# Interface changes in a minibinder against a NUDIX domain-containing protein

The target was a NUDIX domain-containing protein from a Candidatus Aenigmatarchaeota archaeon.

Target sequence: MKIPRIVASVILKKENKILLVKEVLEDFNEHWIFPGGGVDFGETIFDAAKREVKEEIGLDIEIKEFLGFKEAIFPKYDYHTLIFFFMAEPLNNKIIKSDKILDARYFTKEEIKNLKLVQSAEWILEDVYKKGILG

Starting minibinder sequence: SELAEKLEEILEESGDDSAKMYARAAALFRAEGSGEGEPLLMMLIDAKRVLRDPKDFRKFLEQIVEQLRQQ

Backbone model:
Amino acid sequence: MKIPRIVASVILKKENKILLVKEVLEDFNEHWIFPGGGVDFGETIFDAAKREVKEEIGLDIEIKEFLGFKEAIFPKYDYHTLIFFFMAEPLNNKIIKSDKILDARYFTKEEIKNLKLVQSAEWILEDVYKKGILG
Amino acid sequence: SELAEKLEEILEESGDDSAKMYARAAALFRAEGSGEGEPLLMMLIDAKRVLRDPKDFRKFLEQIVEQLRQQ
């Protein structure tokens, strides 16, 4: 039975910067993405957002705003994912990367212009900029 | 298709090592210049985040091989 996949992604803001992560790849991939991951059966999308950030980078967060969702639907590949985006702030400052995270850093709006991003991160950033989250 | 064959080779060589399957498939899709590489890479990243059991992740990639062959 085919069902949509559900992802929770977090725009973690500290001052005028947002946190991006680079996942571990064998060839040291240069692409950045927002922290997040799949929603487990039986948890809310808010709980998934908090859990994934804690698991990936060791930060506790306070969700401040639900920013919306995007659907990635590619019928050619029988692919359907709903991606929910939250703006949040960290409750602690020490980043402790999990084994699946190669790098995690806060970036200013100007620094982001120089990054290679996964397509879903580019979609989210359009909305982030429209809402003035980074000024 | 040539892309399907390369992905199948990655699956055969990687066994049930999800990290290896992911890394090699990501490199393959990133190198694909036909316009299909970006959606495939996005799908791969999302699938890796959702499908934590290596057997499920492998099955996802096998489904991609099948779809590529029907093109």

However plausible, the structures and binding effects described here were all computed, not measured.

## The binder's third and fourth helices

The first variant combined I45R and K48R in the binder's third helix and was predicted to weaken binding. Neither it nor the starting design could be placed reliably on the target, so no contacts explained the difference. The starting sequence remained the working design, the best so far and the parent of the next variant.

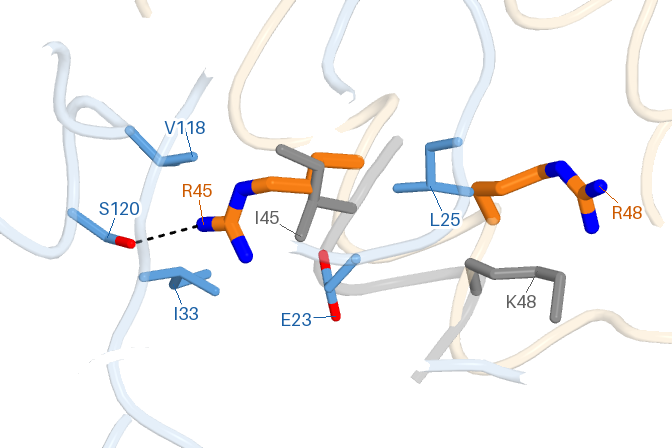
I45R and K48R with target Glu23, Leu25, Ile33, Val118 and Ser120, showing old side chains in gray, new ones in orange and target residues in blue. Throughout, dashed lines are the polar contacts of just the one model drawn; the text goes by what most predictions agree on, which may be fewer bonds.

When I45R and K48R were joined by Q63N and Q67K in the fourth helix, predicted affinity rose. A defined pose emerged, in which binder Asn63 hydrogen-bonded to the backbone of target Tyr77, while binder Lys67 lay against that tyrosine and formed a salt bridge with target Asp78. The two arginines only grazed the target. Since they had not helped alone, the fourth-helix pair probably supplied the anchor. All four replacements were carried forward.

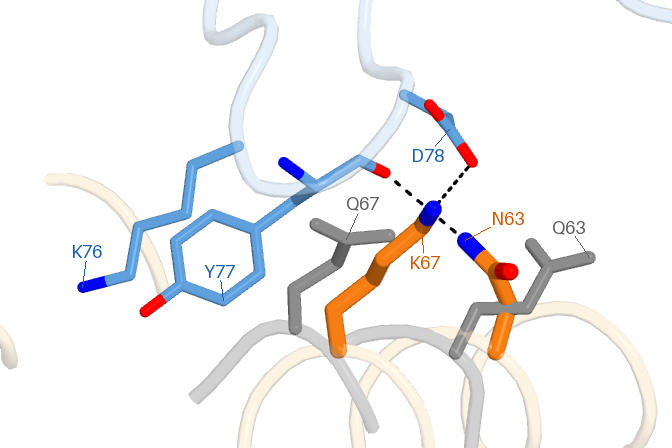
Q67K and Q63N beside target Lys76, Tyr77 and Asp78.

E38R with K67Q was computed to be strongly unfavorable. Binder Glu38 had made no lasting target contact, whereas a neutral glutamine at position 67 could not preserve the salt bridge to target Asp78. That loss may explain why the pose became uncertain, although the charge reversal at position 38 could also have contributed.

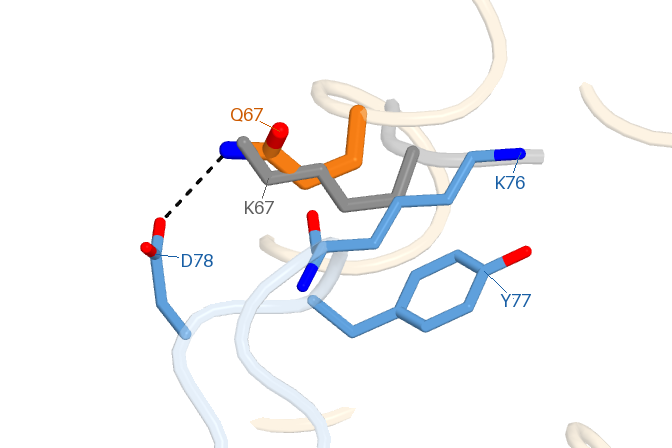
K67Q with target Lys76, Tyr77 and Asp78.

## The target surface around Phe74 and Tyr79

Y22I in the second helix and D46F in the third were together predicted to strengthen binding. Binder Asp46 had hydrogen-bonded to target Tyr79 and Thr81; phenylalanine gave up those bonds but nestled against target Ala72, Tyr79, Ile83, Ser120 and Trp123. This largely nonpolar patch probably suited a ring better than a carboxylate, which is costly to remove from water.

Position 22 met target Leu25 with either side chain, and its share of the gain was not isolated. Elsewhere, binder Arg30 gained a salt bridge to target Asp27, and binder Arg45 reached target Phe28. Both replacements were kept.

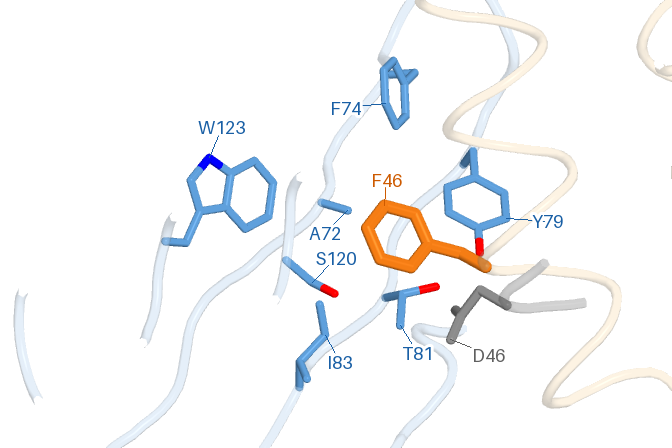
D46F among target Ala72, Phe74, Tyr79, Thr81, Ile83, Ser120 and Trp123.

With P39E and M42E, the modelled interaction became stronger, and both entered the working design. The contacts did not account for this: binder Glu39 rested on target Phe74 as the proline had, while binder Glu42 lost most of methionine's contact with target Phe74, Gln119 and Trp123. Removing a proline may have steadied the third helix.

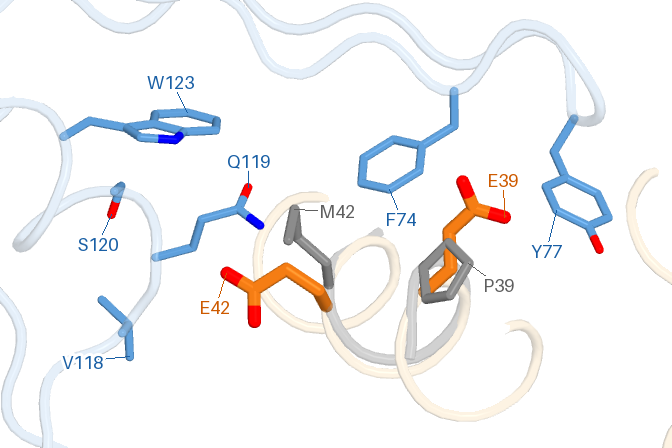
M42E and P39E with target Phe74, Tyr77, Gln119 and Trp123.

## The target's Tyr77 loop and the length of the third helix

Predicted affinity fell sharply with L44V and K67E, and the binder no longer had a well-defined position. Glutamate at position 67 would face target Asp78 with a like charge, plausibly turning attraction into repulsion. Binder Leu44 had leaned on target Phe28, which valine, shorter and less suited to a helix, might reach less well.

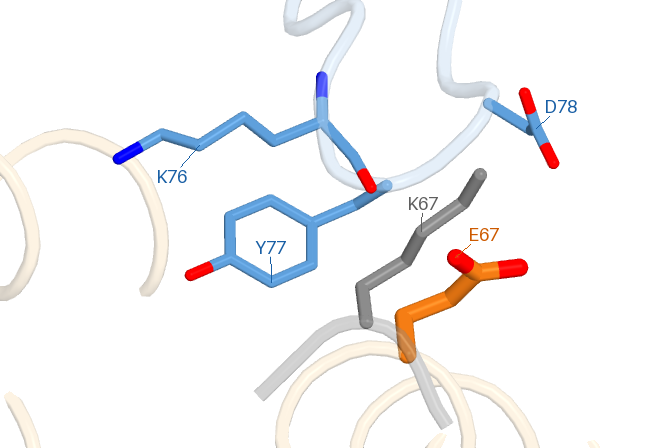
K67E alongside target Lys76, Tyr77 and Asp78.

The variant carrying V50L and K67N was predicted to be highly deleterious. Binder Val50 had fitted against target Arg5, Val7 and Gly38, where leucine may have been too large, and asparagine lacked both the reach and the charge that lysine offered to target Tyr77 and Asp78. No reliable pose remained, and the two effects could not be separated.

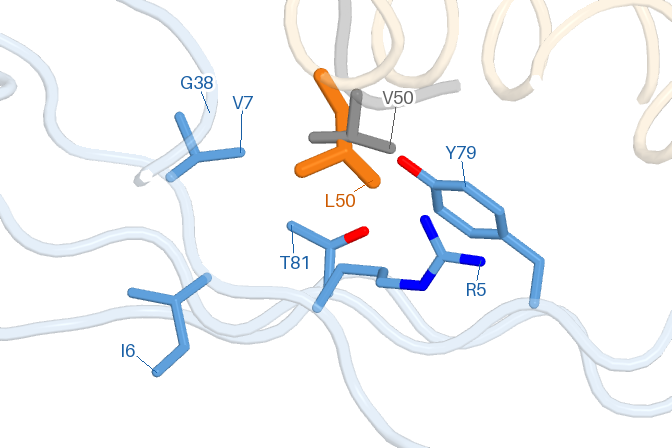
V50L with target Arg5, Ile6, Val7, Gly38, Tyr79 and Thr81.

Four third-helix replacements, E36K, E39I, L41V and A47Q, were predicted to weaken binding greatly and left the pose unresolved. Binder Glu36 had formed a salt bridge with target Lys76 and a hydrogen bond with target Tyr77, so lysine there risked repulsion. Binder Ala47 had sat close against target Tyr79, perhaps leaving no room for glutamine. The contacts of binder Glu39 with target Phe74 and binder Leu41 with target Phe28 were also at stake, so no single cause could be assigned.

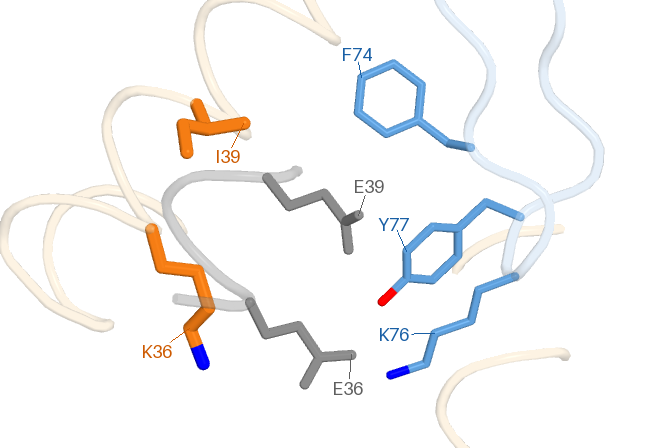
E36K and E39I, with the variant laid onto the earlier design's pose, near target Phe74, Lys76 and Tyr77.

## Binder position 46 and the target's Leu25 loop

I22Y, F46D, R48K and K67Q restored four starting residues, and the modelled interaction became much weaker. Here a pose survived. Binder Asp46 held only target Tyr79 out of the patch that phenylalanine had covered, and binder Gln67 lay against target Lys76 and Tyr77 without the salt bridge to Asp78.

In the working design, Arg48 had come to pair with target Glu23 and touch target Leu25 and Phe28. Lysine kept none of this, suggesting that arginine's reach and flat guanidinium group mattered beyond its charge. Binder Tyr22 made fuller contact with target Leu25, but binder Ala26 and Arg30 lost packing against the same loop.

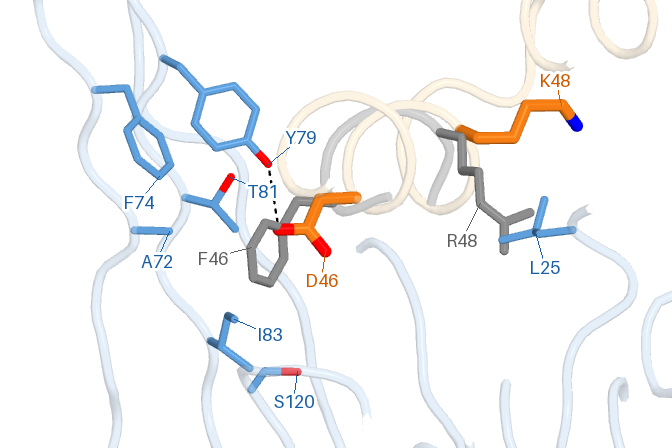
F46D and R48K with target Leu25, Ala72, Phe74, Tyr79 and Ile83.

The combination of A19M, I22E, L40A and F46D was computed to be very unfavorable and could not be positioned with confidence. Binder Ala19 and Ile22 had contributed little contact. The likelier causes were the exchange of the Phe46 ring for a charge and the shortening of binder Leu40, which had rested on target Tyr77.

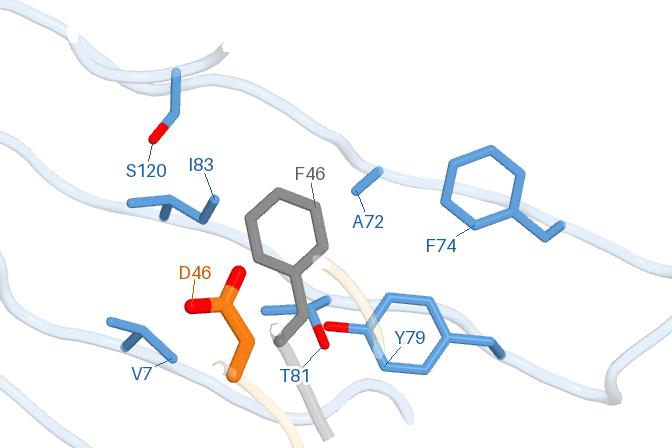
F46D amid target Val7, Ala72, Phe74, Tyr79, Thr81, Ile83 and Ser120.

S18A and A19M, in the second helix, were predicted to be neutral. Neither original residue had engaged the target consistently, and only the new methionine did so, at target Leu25. Meanwhile, target Glu23 switched its salt bridge from binder Arg45 to Arg49, which lost its packing against target Gly36. The added contact apparently brought no net benefit, and the working design was unchanged.

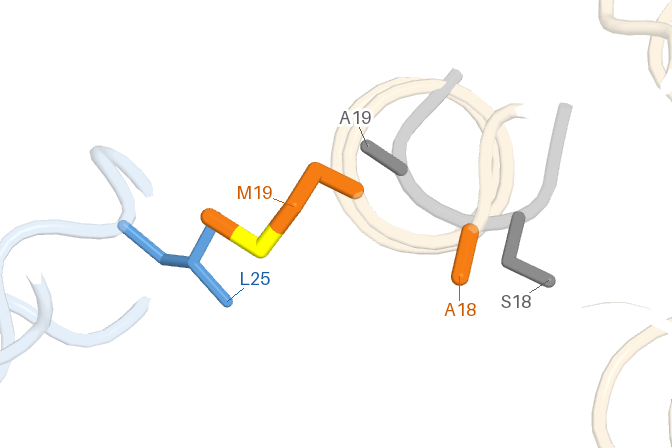
A19M and S18A shown with target Leu25.

Predicted affinity was essentially unchanged by R30K with M43L, and the pair was not adopted. Binder Lys30 kept the salt bridge to target Asp27 but lost arginine's hydrogen bond to its backbone. Binder Leu43 touched the same target rings as methionine: Phe74, Tyr77 and Tyr79. Elsewhere, binder Ile22 gained contact with target Leu25 and binder Asn63 hydrogen-bonded to target Asp78, while binder Arg45 parted from target Glu23.

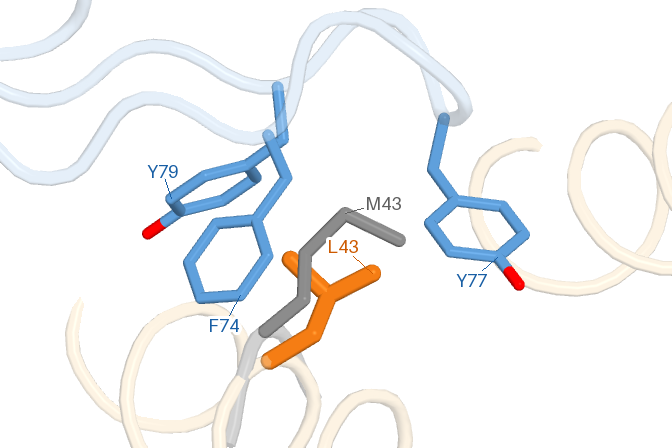
M43L against target Phe74, Tyr77 and Tyr79.

F46A together with K67Q was predicted to weaken binding severely. Alanine removed the ring that had covered the patch around target Tyr79 and Ile83, and glutamine removed the charge paired with target Asp78. The pose dissolved, as might be expected from losing two anchors at once, though their separate weights remained unknown.

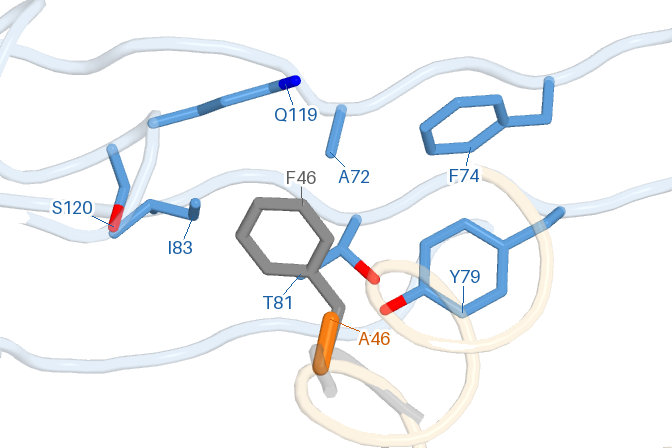
F46A with target Ala72, Phe74, Tyr79, Ile83, Gln119 and Ser120.

## The target's aromatic cluster and the interface rim

Paired with G35D, M43L was predicted to be beneficial, and both were retained. Binder Leu43 again preserved methionine's aromatic contacts, and position 35 had no persistent contact before or after. Binder Asn63 gained its bond to target Asp78 and binder Arg45 lost target Glu23, but both shifts had also occurred in the neutral variant containing M43L. The contacts thus left the gain unexplained; aspartate may have stabilized the amino-terminal end of the third helix.

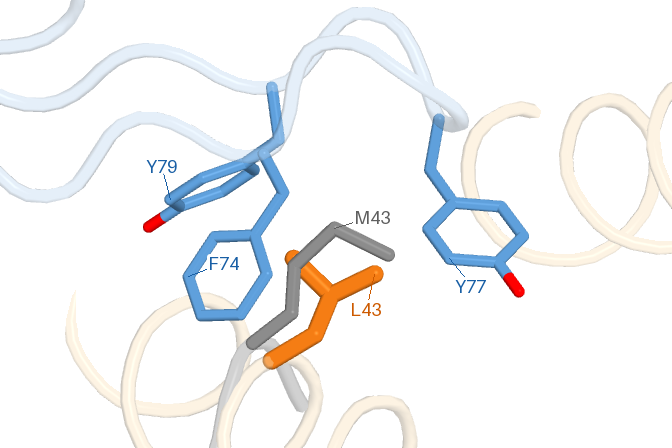
M43L with the rings of target Phe74, Tyr77 and Tyr79.

With E36L and N63H, predicted affinity fell. Binder Glu36 had hydrogen-bonded to target Tyr77, which leucine merely brushed. Binder His63 still bonded to target Asp78 and also lay against it, but lacked asparagine's bond to the Tyr77 backbone. Losing polar contacts to this tyrosine was a plausible cause.

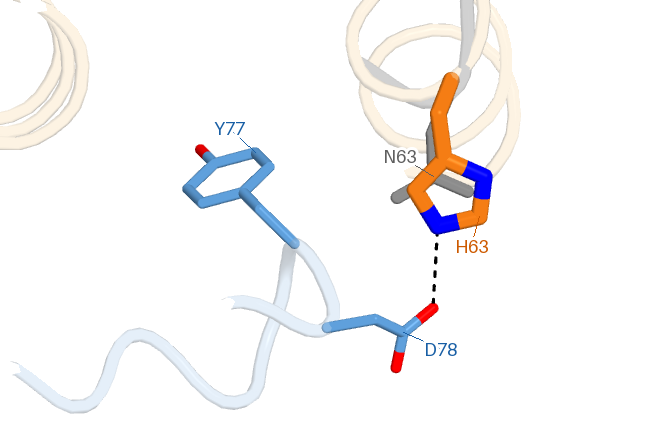
N63H next to target Tyr77 and Asp78.

E42D and L43Y were computed to be markedly unfavorable, leaving no dependable pose. The site formed by target Phe74, Tyr77 and Tyr79 had accepted methionine and leucine, so a rigid, bulkier tyrosine may have overfilled it. Shortening binder Glu42 could also have cost its contact with target Phe74 and destabilized the helix.

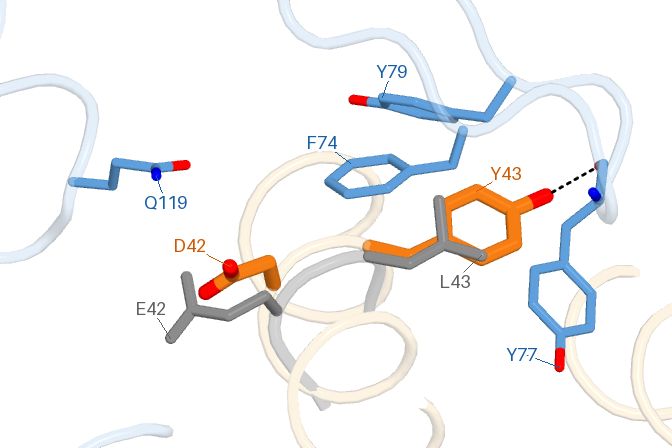
L43Y and E42D with target Phe74, Tyr77, Tyr79 and Gln119.

R30K combined with F57V was predicted to strengthen binding, and both were kept. The contacts offered no clear reason. Binder Lys30 retained only the salt bridge to target Asp27, and position 57, in the fourth helix, had no stable target contact with either residue. Binder Ala26 even lost contact with target Asp27, as did binder Val50 with target Val7 and Gly38. A change in the binder's internal packing was one possibility.

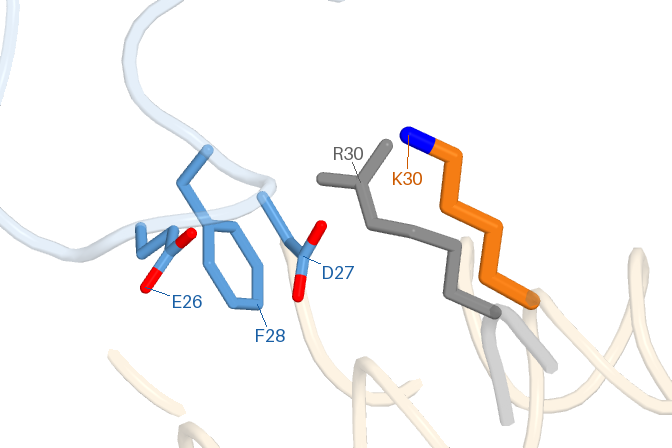
R30K beside target Glu26, Asp27 and Phe28.

## The interface as a whole

That last variant was the best overall, with a confidently modelled interface and predicted binding far stronger than at the start.

Final sequence: SELAEKLEEILEESGDDSAKMIARAAALFKAEGSDEGEELLELLRFARRVLRDPKDVRKFLENIVEKLRQQ

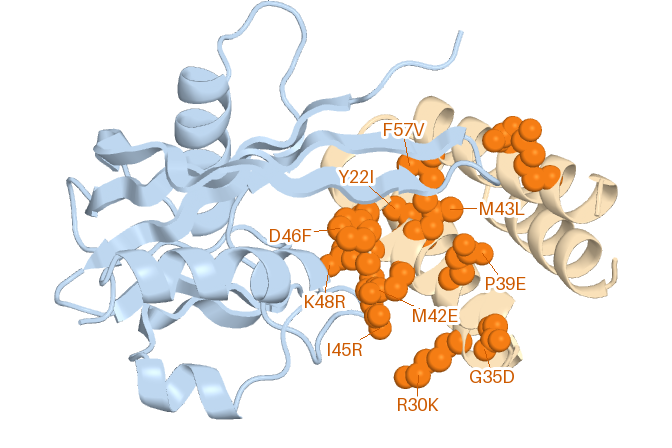
The final complex, with the target in pale blue, the binder in pale orange and side chains that differ from the start as orange spheres.

The predictions favored a nonpolar center on the binder's third helix: phenylalanine at 46 for the patch around target Ala72, Tyr79 and Ile83, and leucine or methionine at 43 for target Phe74, Tyr77 and Tyr79. Binder Leu40, Leu44, Ala47 and Val50 extended this surface, although none was varied alone.

Around that center, they favored complementary polar groups. Binder Lys67, Asn63 and Glu36 held the target segment from Lys76 to Asp78, arginine at 48 paired with target Glu23, and either arginine or lysine at 30 met target Asp27. Two binder residues that were never varied also took part, Arg49 bonding to the backbone around target Gly36 and Arg52 pairing with target Asp40 and Glu52.

The predictions argued against losing the positive charge at binder position 67, placing aspartate or alanine at 46, enlarging 43, 47 or 50, and giving up hydrogen bonds to target Tyr77. Because every variant combined replacements, these preferences remained inferences, best supported at positions 46 and 67, where the same pattern recurred in different combinations.